The target is a winged helix-turn-helix transcriptional regulator from Sphingomonadaceae, or possibly one domain of it.

Target sequence: MCVETNLIGDVPLRQAESDEIFHHLTRRWVLQILMALNSRQMRFTCLRRAIPKVSANVLTARLRELETARLITRTNLPPPTVYQVYELGPLAQDLRPALDHLEHWKLHLSEFNRSTPLDDEQ

Starting nanobody, numbered sequentially along the chain: EVQLVESGGGLVQPGGSLRLSCAASGRTFSGNKMGWFRQAPGKGRELVASINSLGNLTYYPDSVEGRFTISRDNAKRMVYLQMNSLRAEDTAVYYCAADYYGYDPDLVGYWGQGTQVTVSS

Predicted structure:
Amino acid sequence: MCVETNLIGDVPLRQAESDEIFHHLTRRWVLQILMALNSRQMRFTCLRRAIPKVSANVLTARLRELETARLITRTNLPPPTVYQVYELGPLAQDLRPALDHLEHWKLHLSEFNRSTPLDDEQ
Amino acid sequence: EVQLVESGGGLVQPGGSLRLSCAASGRTFSGNKMGWFRQAPGKGRELVASINSLGNLTYYPDSVEGRFTISRDNAKRMVYLQMNSLRAEDTAVYYCAADYYGYDPDLVGYWGQGTQVTVSS
């Protein structure tokens, strides 16, 4: 049963802060970005390959939002490379076990699709 | 940088077993997702086993599930692939891989040199 609450103290502010951070996780492509970065640091082009349906403009916007939210960080690789990579940021470190389980499930889903005939008659 | 060295390949009869080893050196091994890919002649590399950094989540495609077992020893920086009930179609070069996403070989961070497994009667 949902009960209306009379808000007291800091509870609504802390829920609003965590809800705002969690809102970033529900944006399109964000889960795929985090799953890819859970596997390794990646430059932009590797992220495009990991998420082939995302456009460059959308990926750029999501990466900026995630960086601002501290869910990812952008770093320069030490020489001899001269490009930037993305990796999971400090607020996303506790997500790694959940991201591991999502990738594990996704790998099994892909095998199920290959082993079970998809609606080929369609 | 991570360096990966495979060993344990060889010639085996159908129904036989082999155990592949992968020694990792370089940066911290315990944070790497590890896996084994194989490449048969004229084909692309395909994922045959994966294990997450903690070792508690493993994946196998249906073609090898029940026959192959991946394991890791983080203290020794080793990854193993136990291959049982080998079949002729398992003949391939087997590669240790680190820091990969999904089963796309172009998203692999590091490869070993490969070790040949030949299953022949």
């Amino acid at each position: 049963m949902c009960v209306e609450t009379n808000l007291i103290g800091d509870v609504p502010l802390r829920q609003a802060e965590s809800d705002e951070i969690f809102h970033h996780l529900t944006r399109r492509w964000v889960l795929q970005i985090l799953m890819a970065l859970n596997s390794r640091q990646m430059r932009f082009t590797c992220l495009r390959r990991a998420i082939p349906k995302v456009s460059a403009n959308v990926l750029t916007a999501r990466l900026r939002e995630l960086e601002t939210a501290r869910l990812i960080t952008r770093t320069n690789l030490p020489p001899p490379t001269v490009y930037q990579v993305y990796e999971l940021g400090p607020l996303a470190q506790d997500l790694r076990p959940a991201l591991d389980h999502l990738e594990h499930w996704k790998l099994h889903l892909s095998e199920f699709n290959r082993s079970t005939p998809l609606d080929d008659e369609q | 940088e991570v360096q990966l060295v495979e060993s344990g390949g060889g010639l085996v009869q159908p129904g036989g077993s082999l155990r592949l080893s992968c020694a990792a050196s370089g940066r911290t091994f315990s944070g790497n997702k590890m896996g084994w890919f194989r490449q048969a002649p004229g084909k692309g590399r395909e994922l045959v086993a994966s294990i997450n950094s903690l070792g508690n989540l493993t994946y196998y495609p249906d073609s090898v599930e029940g026959r192959f077992t991946i394991s890791r020893d983080n203290a020794k920086r080793m990854v193993y692939l136990q291959m049982n009930s080998l079949r002729a179609e398992d003949t391939a070069v087997y590669y240790c891989a680190a820091d990969y996403y999904g089963y796309d070989p172009d998203l692999v961070g590091y490869w070993g040199q490969g070790t040949q497994v030949t299953v022949s009667s």

Every structure and binding effect here is computed, and none is measured.

The first round makes D99->Y and Y101->F in the binder's CDR3, and predicted binding suffers badly. D99 originally rests against the target's R40. Y101 lies against the target's M35, A36, S39, A50 and E103, and hydrogen-bonds to its K106. The variant gives up a negative charge beside an arginine as well as the tyrosine's hydroxyl, and cannot be placed reliably on the target. Either change could be responsible, and the starting sequence remains the working design.

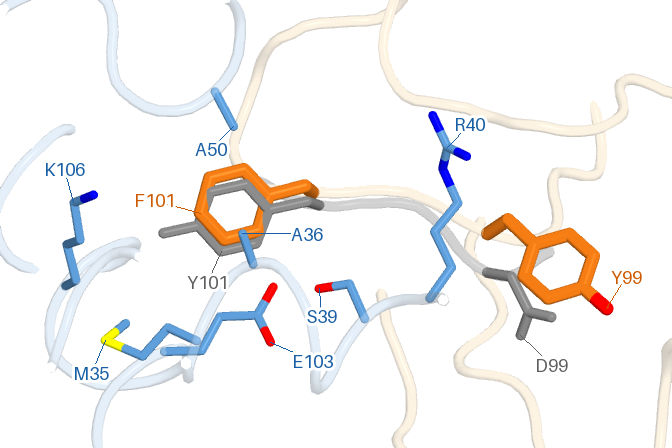
D99->Y and Y101->F near the target's M35, A36, S39, R40 and A50, with old side chains in gray, new ones in orange and target residues in blue. These views use one predicted model apiece and draw its polar contacts as dashes; the description keeps to bonds found in a majority of the models.

With Y100->V and L107->F, the binder is predicted to hold the target about as firmly as before. Phenylalanine keeps the leucine's backbone hydrogen bond to the target's R40 and its packing against C46, R49 and A50, so that patch seems to accept a larger hydrophobic group. Valine loses the backbone bond to the target's S39, and the binder's D104 loses its salt bridge to R49, apparently at little net cost. Neither substitution is kept.

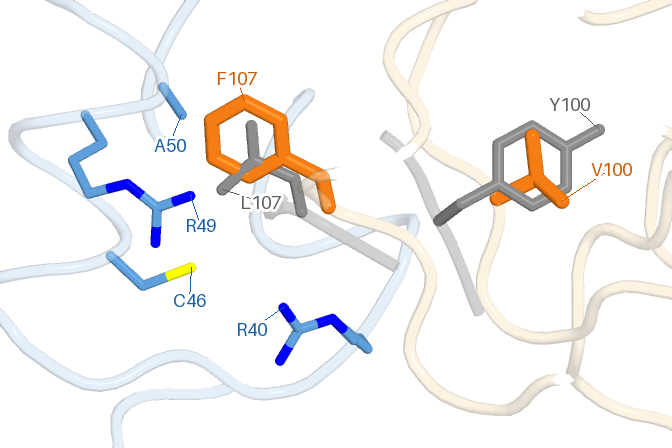
L107->F and Y100->V, with the target's R40, C46, R49 and A50.

T58->N, in CDR2, leaves the modelled grip essentially as it was. Both residues hydrogen-bond to the target's H104 through the binder's backbone, which probably explains why the side chain matters little. T58 stays.

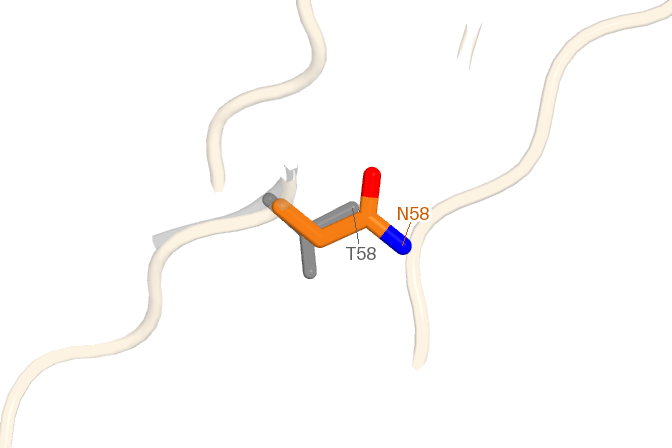
T58->N, with no target residue near enough to be drawn.

The binder substitution L107->D is expected to weaken binding sharply. No dependable complex emerges to replace the leucine's contacts with the target's R40, C46, R49 and A50. An acid might seem a good match for those arginines, but leucine and phenylalanine both offer this patch a nonpolar surface. Aspartate is short and costly to strip of water, so it probably cannot do the same job. The leucine is retained.

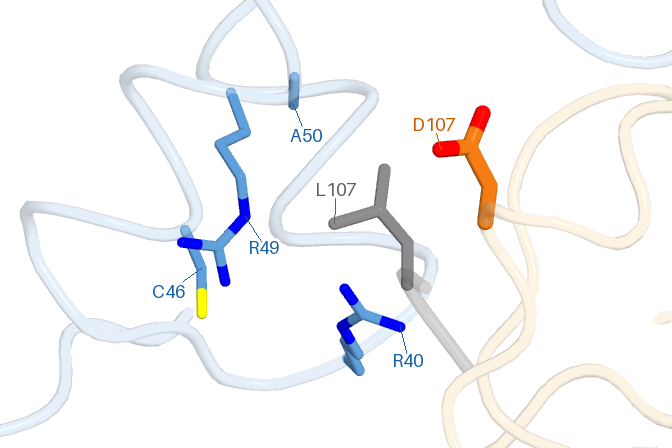
L107->D beside the target's R40, C46, R49 and A50.

For S50->N in CDR2, the predicted outcome is a gain of affinity. Serine and asparagine both only graze the target's L107, so the direct contact does not explain it. Elsewhere, the binder's K33 gains a hydrogen bond to the target's S39 and its D99 settles against that same serine, while its Y101 loses the bond to K106. The benefit may come from this small rearrangement. N50 enters the working design.

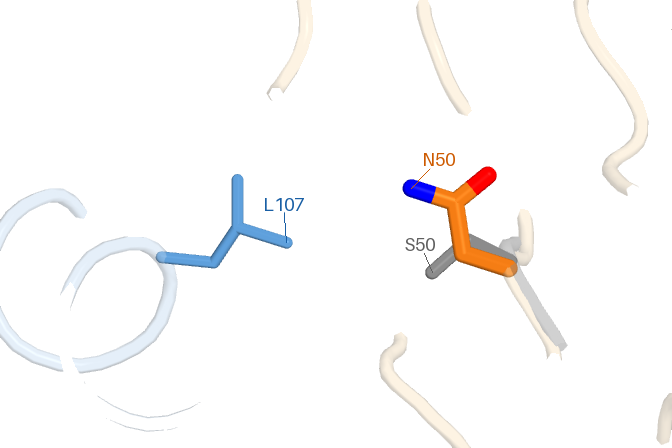
S50->N next to the target's L107.

When the binder takes K33->E and Y103->F, predicted binding falls steeply. K33, in CDR1, has been bonding to the target's S39 and forming a salt bridge with its E103, while the binder's Y103 only brushes the target's L107 and S110. The variant has no trustworthy placement. Putting an acid opposite an acid is the likelier culprit, though the pairing prevents a firm verdict. Both are dropped.

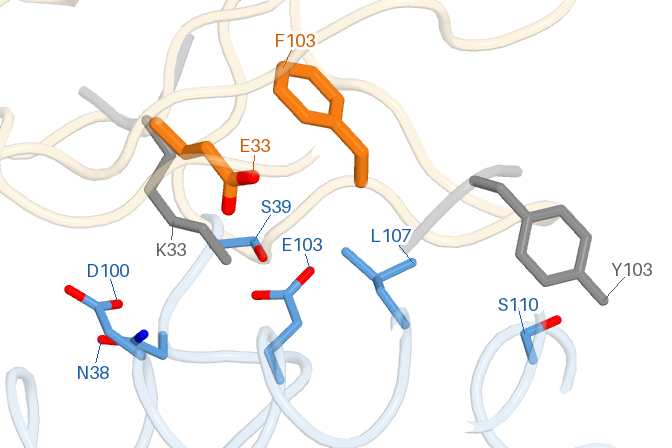
K33->E and Y103->F, laid onto the earlier design's pose, with the target's S39, D100, E103, L107 and S110.

With N52->I, the binder's computed hold is about equally firm. Asparagine's hydrogen bond to the target's D100 gives way to packing against D100 and E103, and the binder's N32 and S53 now bond to D100 instead. These gains may offset that loss and some lost CDR3 contacts with the target's S39 and R40. The working design keeps N52.

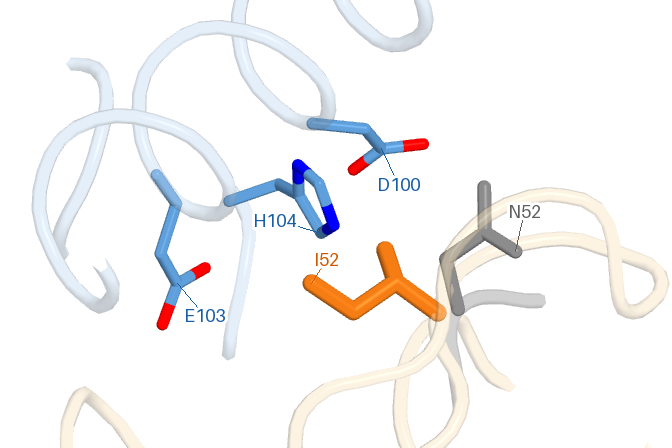
N52->I among the target's D100, E103 and H104.

Y59->A and D106->L together leave the predicted hold far looser. The binder's Y59 covers L107, H108 and E111 on a target helix and hydrogen-bonds to E111, while its D106 lies against the target's R49 in a salt bridge. Alanine removes the ring, leucine removes the charge, and the modelling finds no convincing complex. This round cannot separate the two losses, and the pair is discarded.

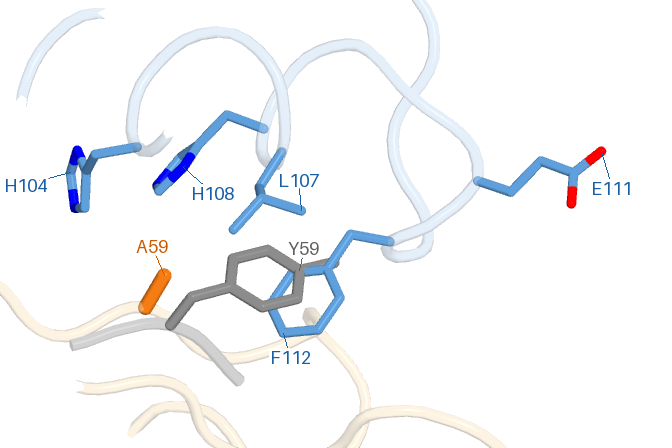
Y59->A facing the target's H104, L107, H108 and E111.

The CDR3 substitutions G102->S and L107->Y are expected to weaken binding greatly. Glycine's backbone has been bonding to the target's E103, and leucine has been lying on its C46, R49 and A50, but the variant finds no reliable position. Serine may crowd or restrict the loop, or tyrosine's hydroxyl may be unwelcome where phenylalanine was tolerated. The working design is unchanged.

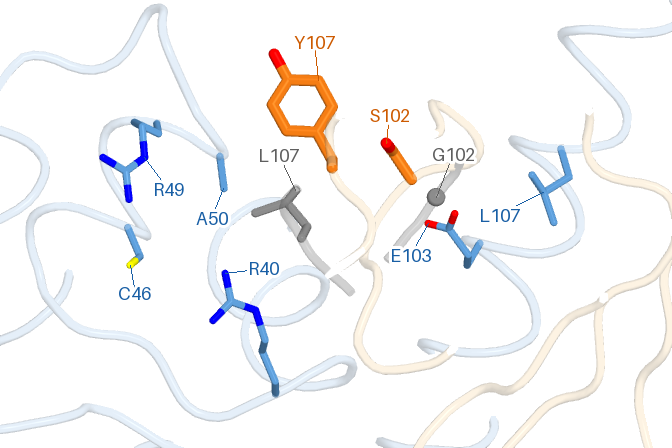
L107->Y and G102->S with the target's R40, C46, R49, A50 and E103.

For K33->Y alone, the prediction is a large loss of affinity. Tyrosine packs against the target's E103 but replaces neither lysine's salt bridge to it nor the hydrogen bond to S39. The binder's D99 and Y100 also lose their contacts with S39. A slender, positively charged side chain appears to suit this acidic spot much better than a neutral ring, and K33 stays.

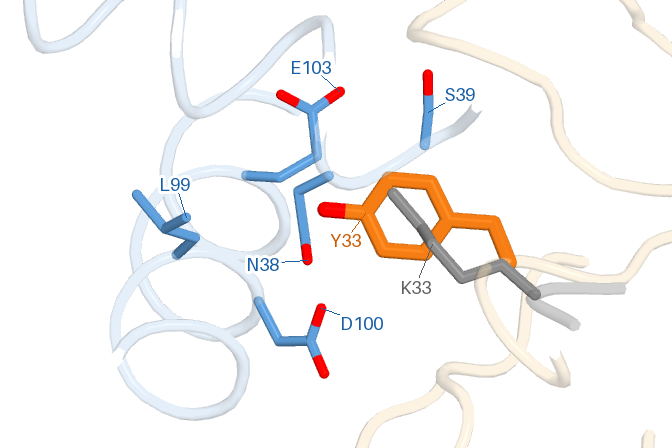
K33->Y near the target's N38, S39, D100 and E103.

In the case of N52->T, predicted binding suffers. Threonine touches the target's D100 without hydrogen-bonding to it, and the binder's Y59 loses its packing on E111. Isoleucine also gave up the D100 bond, but it reached E103 and neighbouring binder residues took over the bonding. Threonine gets neither compensation, which may be the difference. It is not adopted.

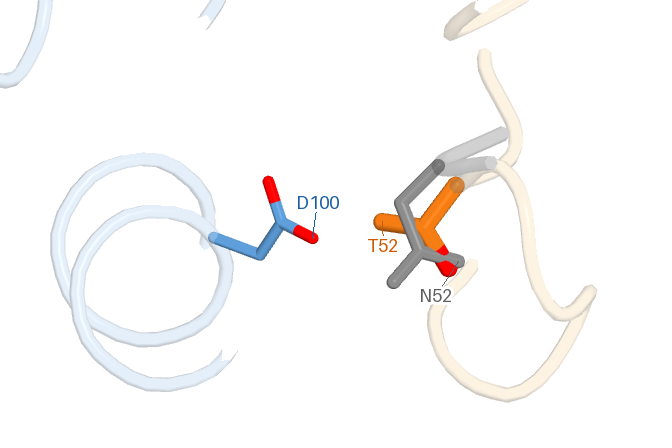
N52->T beside the target's D100.

With Y59->F and D106->W, the binder is predicted to hold the target more firmly. Phenylalanine still covers the target's L107, H108 and E111, though the hydrogen bond to E111 is gone. Tryptophan gives up the salt bridge but lies against the target's R49, and a broad aromatic face is generally a good partner for arginine. Set beside the alanine and leucine pair, this suggests that rings serve these sites well even without the polar bonds. Both join the working design, with the credit undivided.

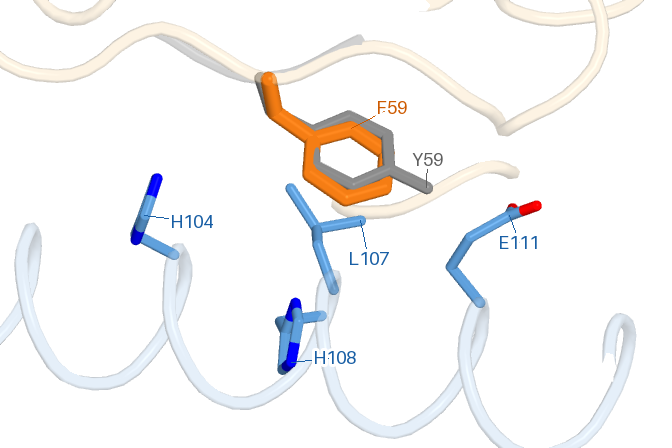
Y59->F against the target's H104, L107, H108 and E111.

Y101->S with G102->N leaves the binder's modelled grip much weaker. Serine is too small to span the target's M35, A36, S39, A50 and E103 as tyrosine does, and asparagine adds bulk where glycine's backbone meets E103. No credible complex results. Either change could plausibly disrupt the loop, and neither is carried forward.

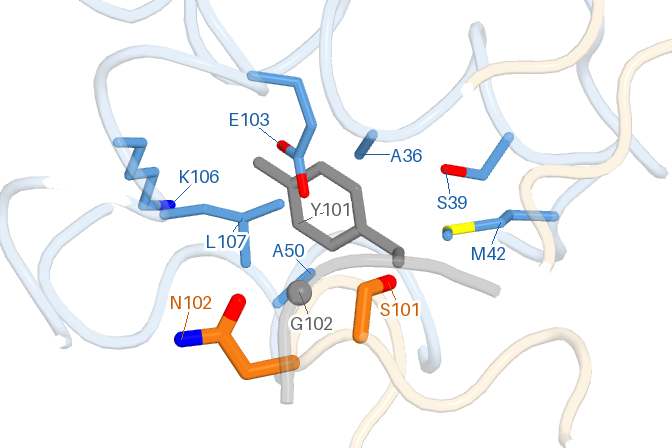
Y101->S and G102->N near the target's A36, S39, A50, E103 and K106.

K33->R and L107->Y in the binder are expected to weaken binding severely. Arginine preserves the charge that lysine presents to the target's E103, but in a bulkier form, and tyrosine again displaces the leucine on the target's C46, R49 and A50. The variant cannot be positioned with confidence. Y107 has now appeared in two such variants, which casts suspicion on it without clearing arginine. Both are set aside.

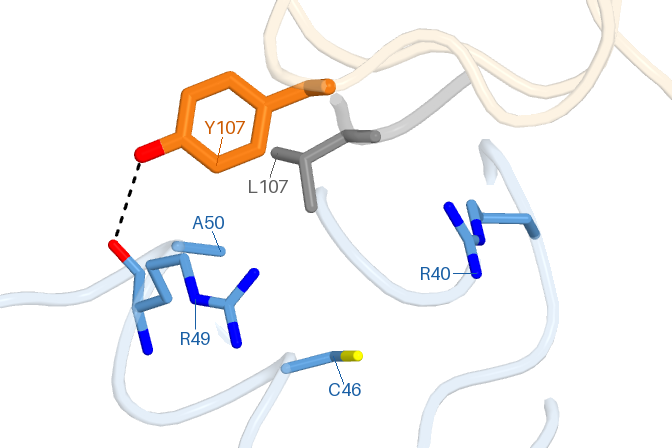
L107->Y with the target's R40, C46, R49 and A50.

For N50->M and D104->Q, the computed result is a large drop in affinity. Methionine, like asparagine, hardly reaches the target's L107. Glutamine loses the salt bridge to the target's R49 and merely skims A50, and the binder's D62 and L107 lose packing on the target's E111 and C46, respectively. That bridge vanished at little cost in the second round, but with D106 since replaced it may matter more. Methionine could also contribute, and the pair is rejected.

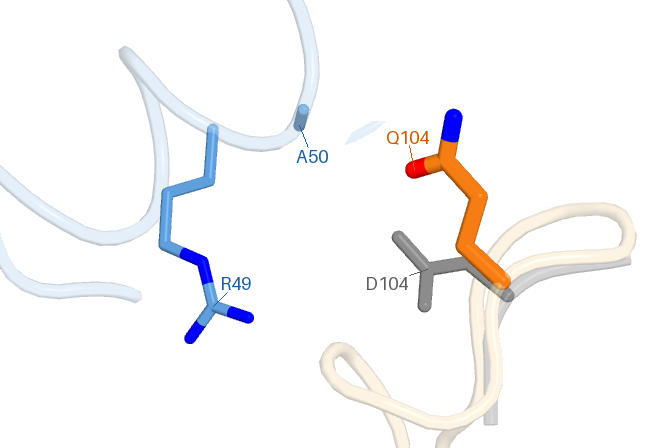
D104->Q beside the target's R49 and A50.

When the binder takes N50->Y and Y100->L, predicted binding improves. Tyrosine packs against the target's E103 and L107, filling space that serine, asparagine and methionine left largely unused. Leucine preserves the backbone bond to the target's S39. The binder's K33 also gains packing on the target's N38 and a salt bridge to its D100. The new ring is a tempting explanation, but it is not tested alone, and both substitutions enter the working design.

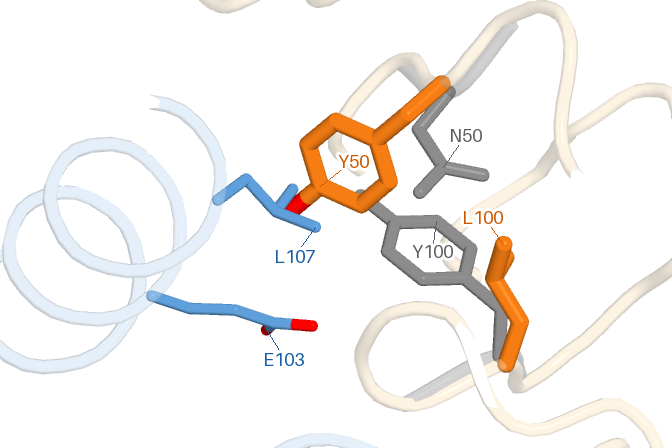
N50->Y and Y100->L, with the target's E103 and L107.

With Y101->W, the binder is expected to hold the target less firmly. Tryptophan still contacts the target's M35, A36, A50 and E103 but loses S39. The site seems to fit tyrosine's shape better than a larger ring system, so Y101 stays.

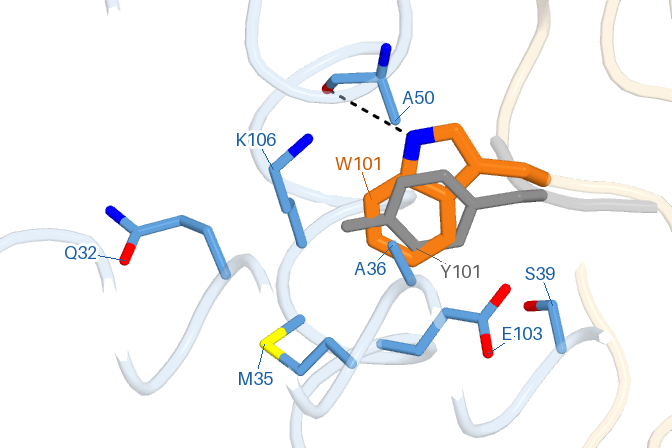
Y101->W among the target's M35, A36, S39, A50 and E103.

L57->Q and Y103->Q leave the predicted hold far looser. The binder's L57 lies across the target's D100, H101 and H104, whereas glutamine bonds to H101 and keeps only the packing on H104. The binder's Y103 by now packs on the target's L107 and S110 and hydrogen-bonds to E111 and the nearby backbone. Its replacement still touches L107 and bonds to S110 but loses the rest, and the binder's N52 lets go of D100. The new hydrogen bonds apparently cannot repay these losses, and neither substitution is kept.

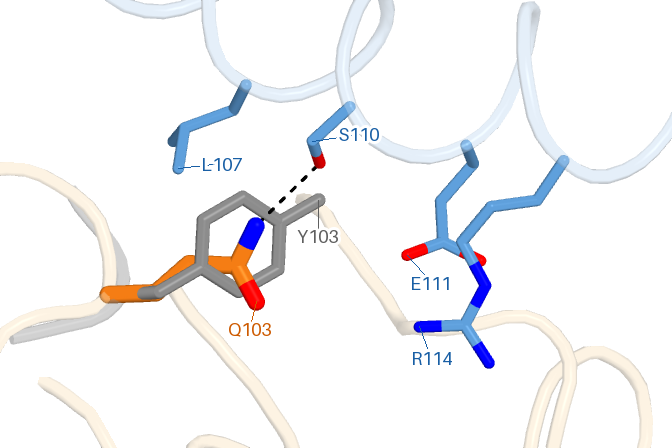
Y103->Q near the target's L107, S110, E111 and R114.

The best design overall carries S50->Y (by way of asparagine), Y59->F, Y100->L and D106->W. It is predicted to bind far better than the starting nanobody, with moderate confidence in the modelled interface.

Final sequence: EVQLVESGGGLVQPGGSLRLSCAASGRTFSGNKMGWFRQAPGKGRELVAYINSLGNLTFYPDSVEGRFTISRDNAKRMVYLQMNSLRAEDTAVYYCAADLYGYDPWLVGYWGQGTQVTVSS

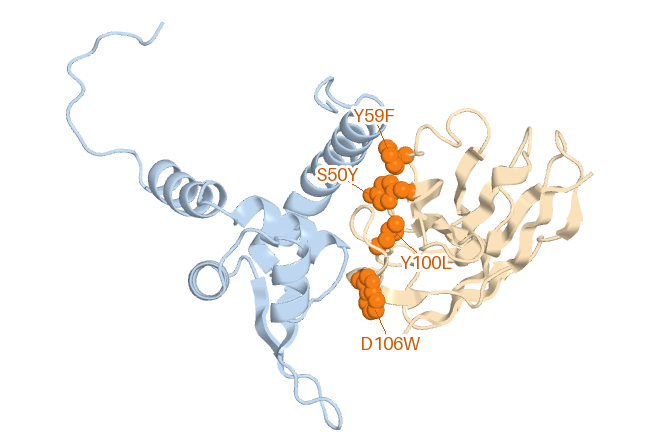
The final complex, with the target in pale blue, the binder in pale orange and side chains that differ from the start as orange spheres.

Against this target, the predictions favor nonpolar and aromatic coverage supported by well-placed charges. Along the target helix from D100 to E111, they favor lysine at binder position 33 facing the acids D100 and E103, rings at 50 and 59, and the original L57 and Y103. Near the target's M35, A36 and S39, they favor tyrosine at binder position 101, with G102 left beside it. Around the target's C46, R49 and A50, they favor leucine or phenylalanine at binder position 107, tryptophan at 106 and aspartate at 104. Binder positions 58 and 100 make their bonds through the backbone and look more forgiving.

The clearest things to avoid in the binder, each tested alone, are aspartate at 107 and tyrosine at 33, followed by tryptophan at 101 and threonine at 52. Paired substitutions also caution against tyrosine at 107, an acid at 33, a side chain at 102, and trading broad contacts at 57, 59, 101 or 103 for small or polar residues, although those predictions cannot single out one change.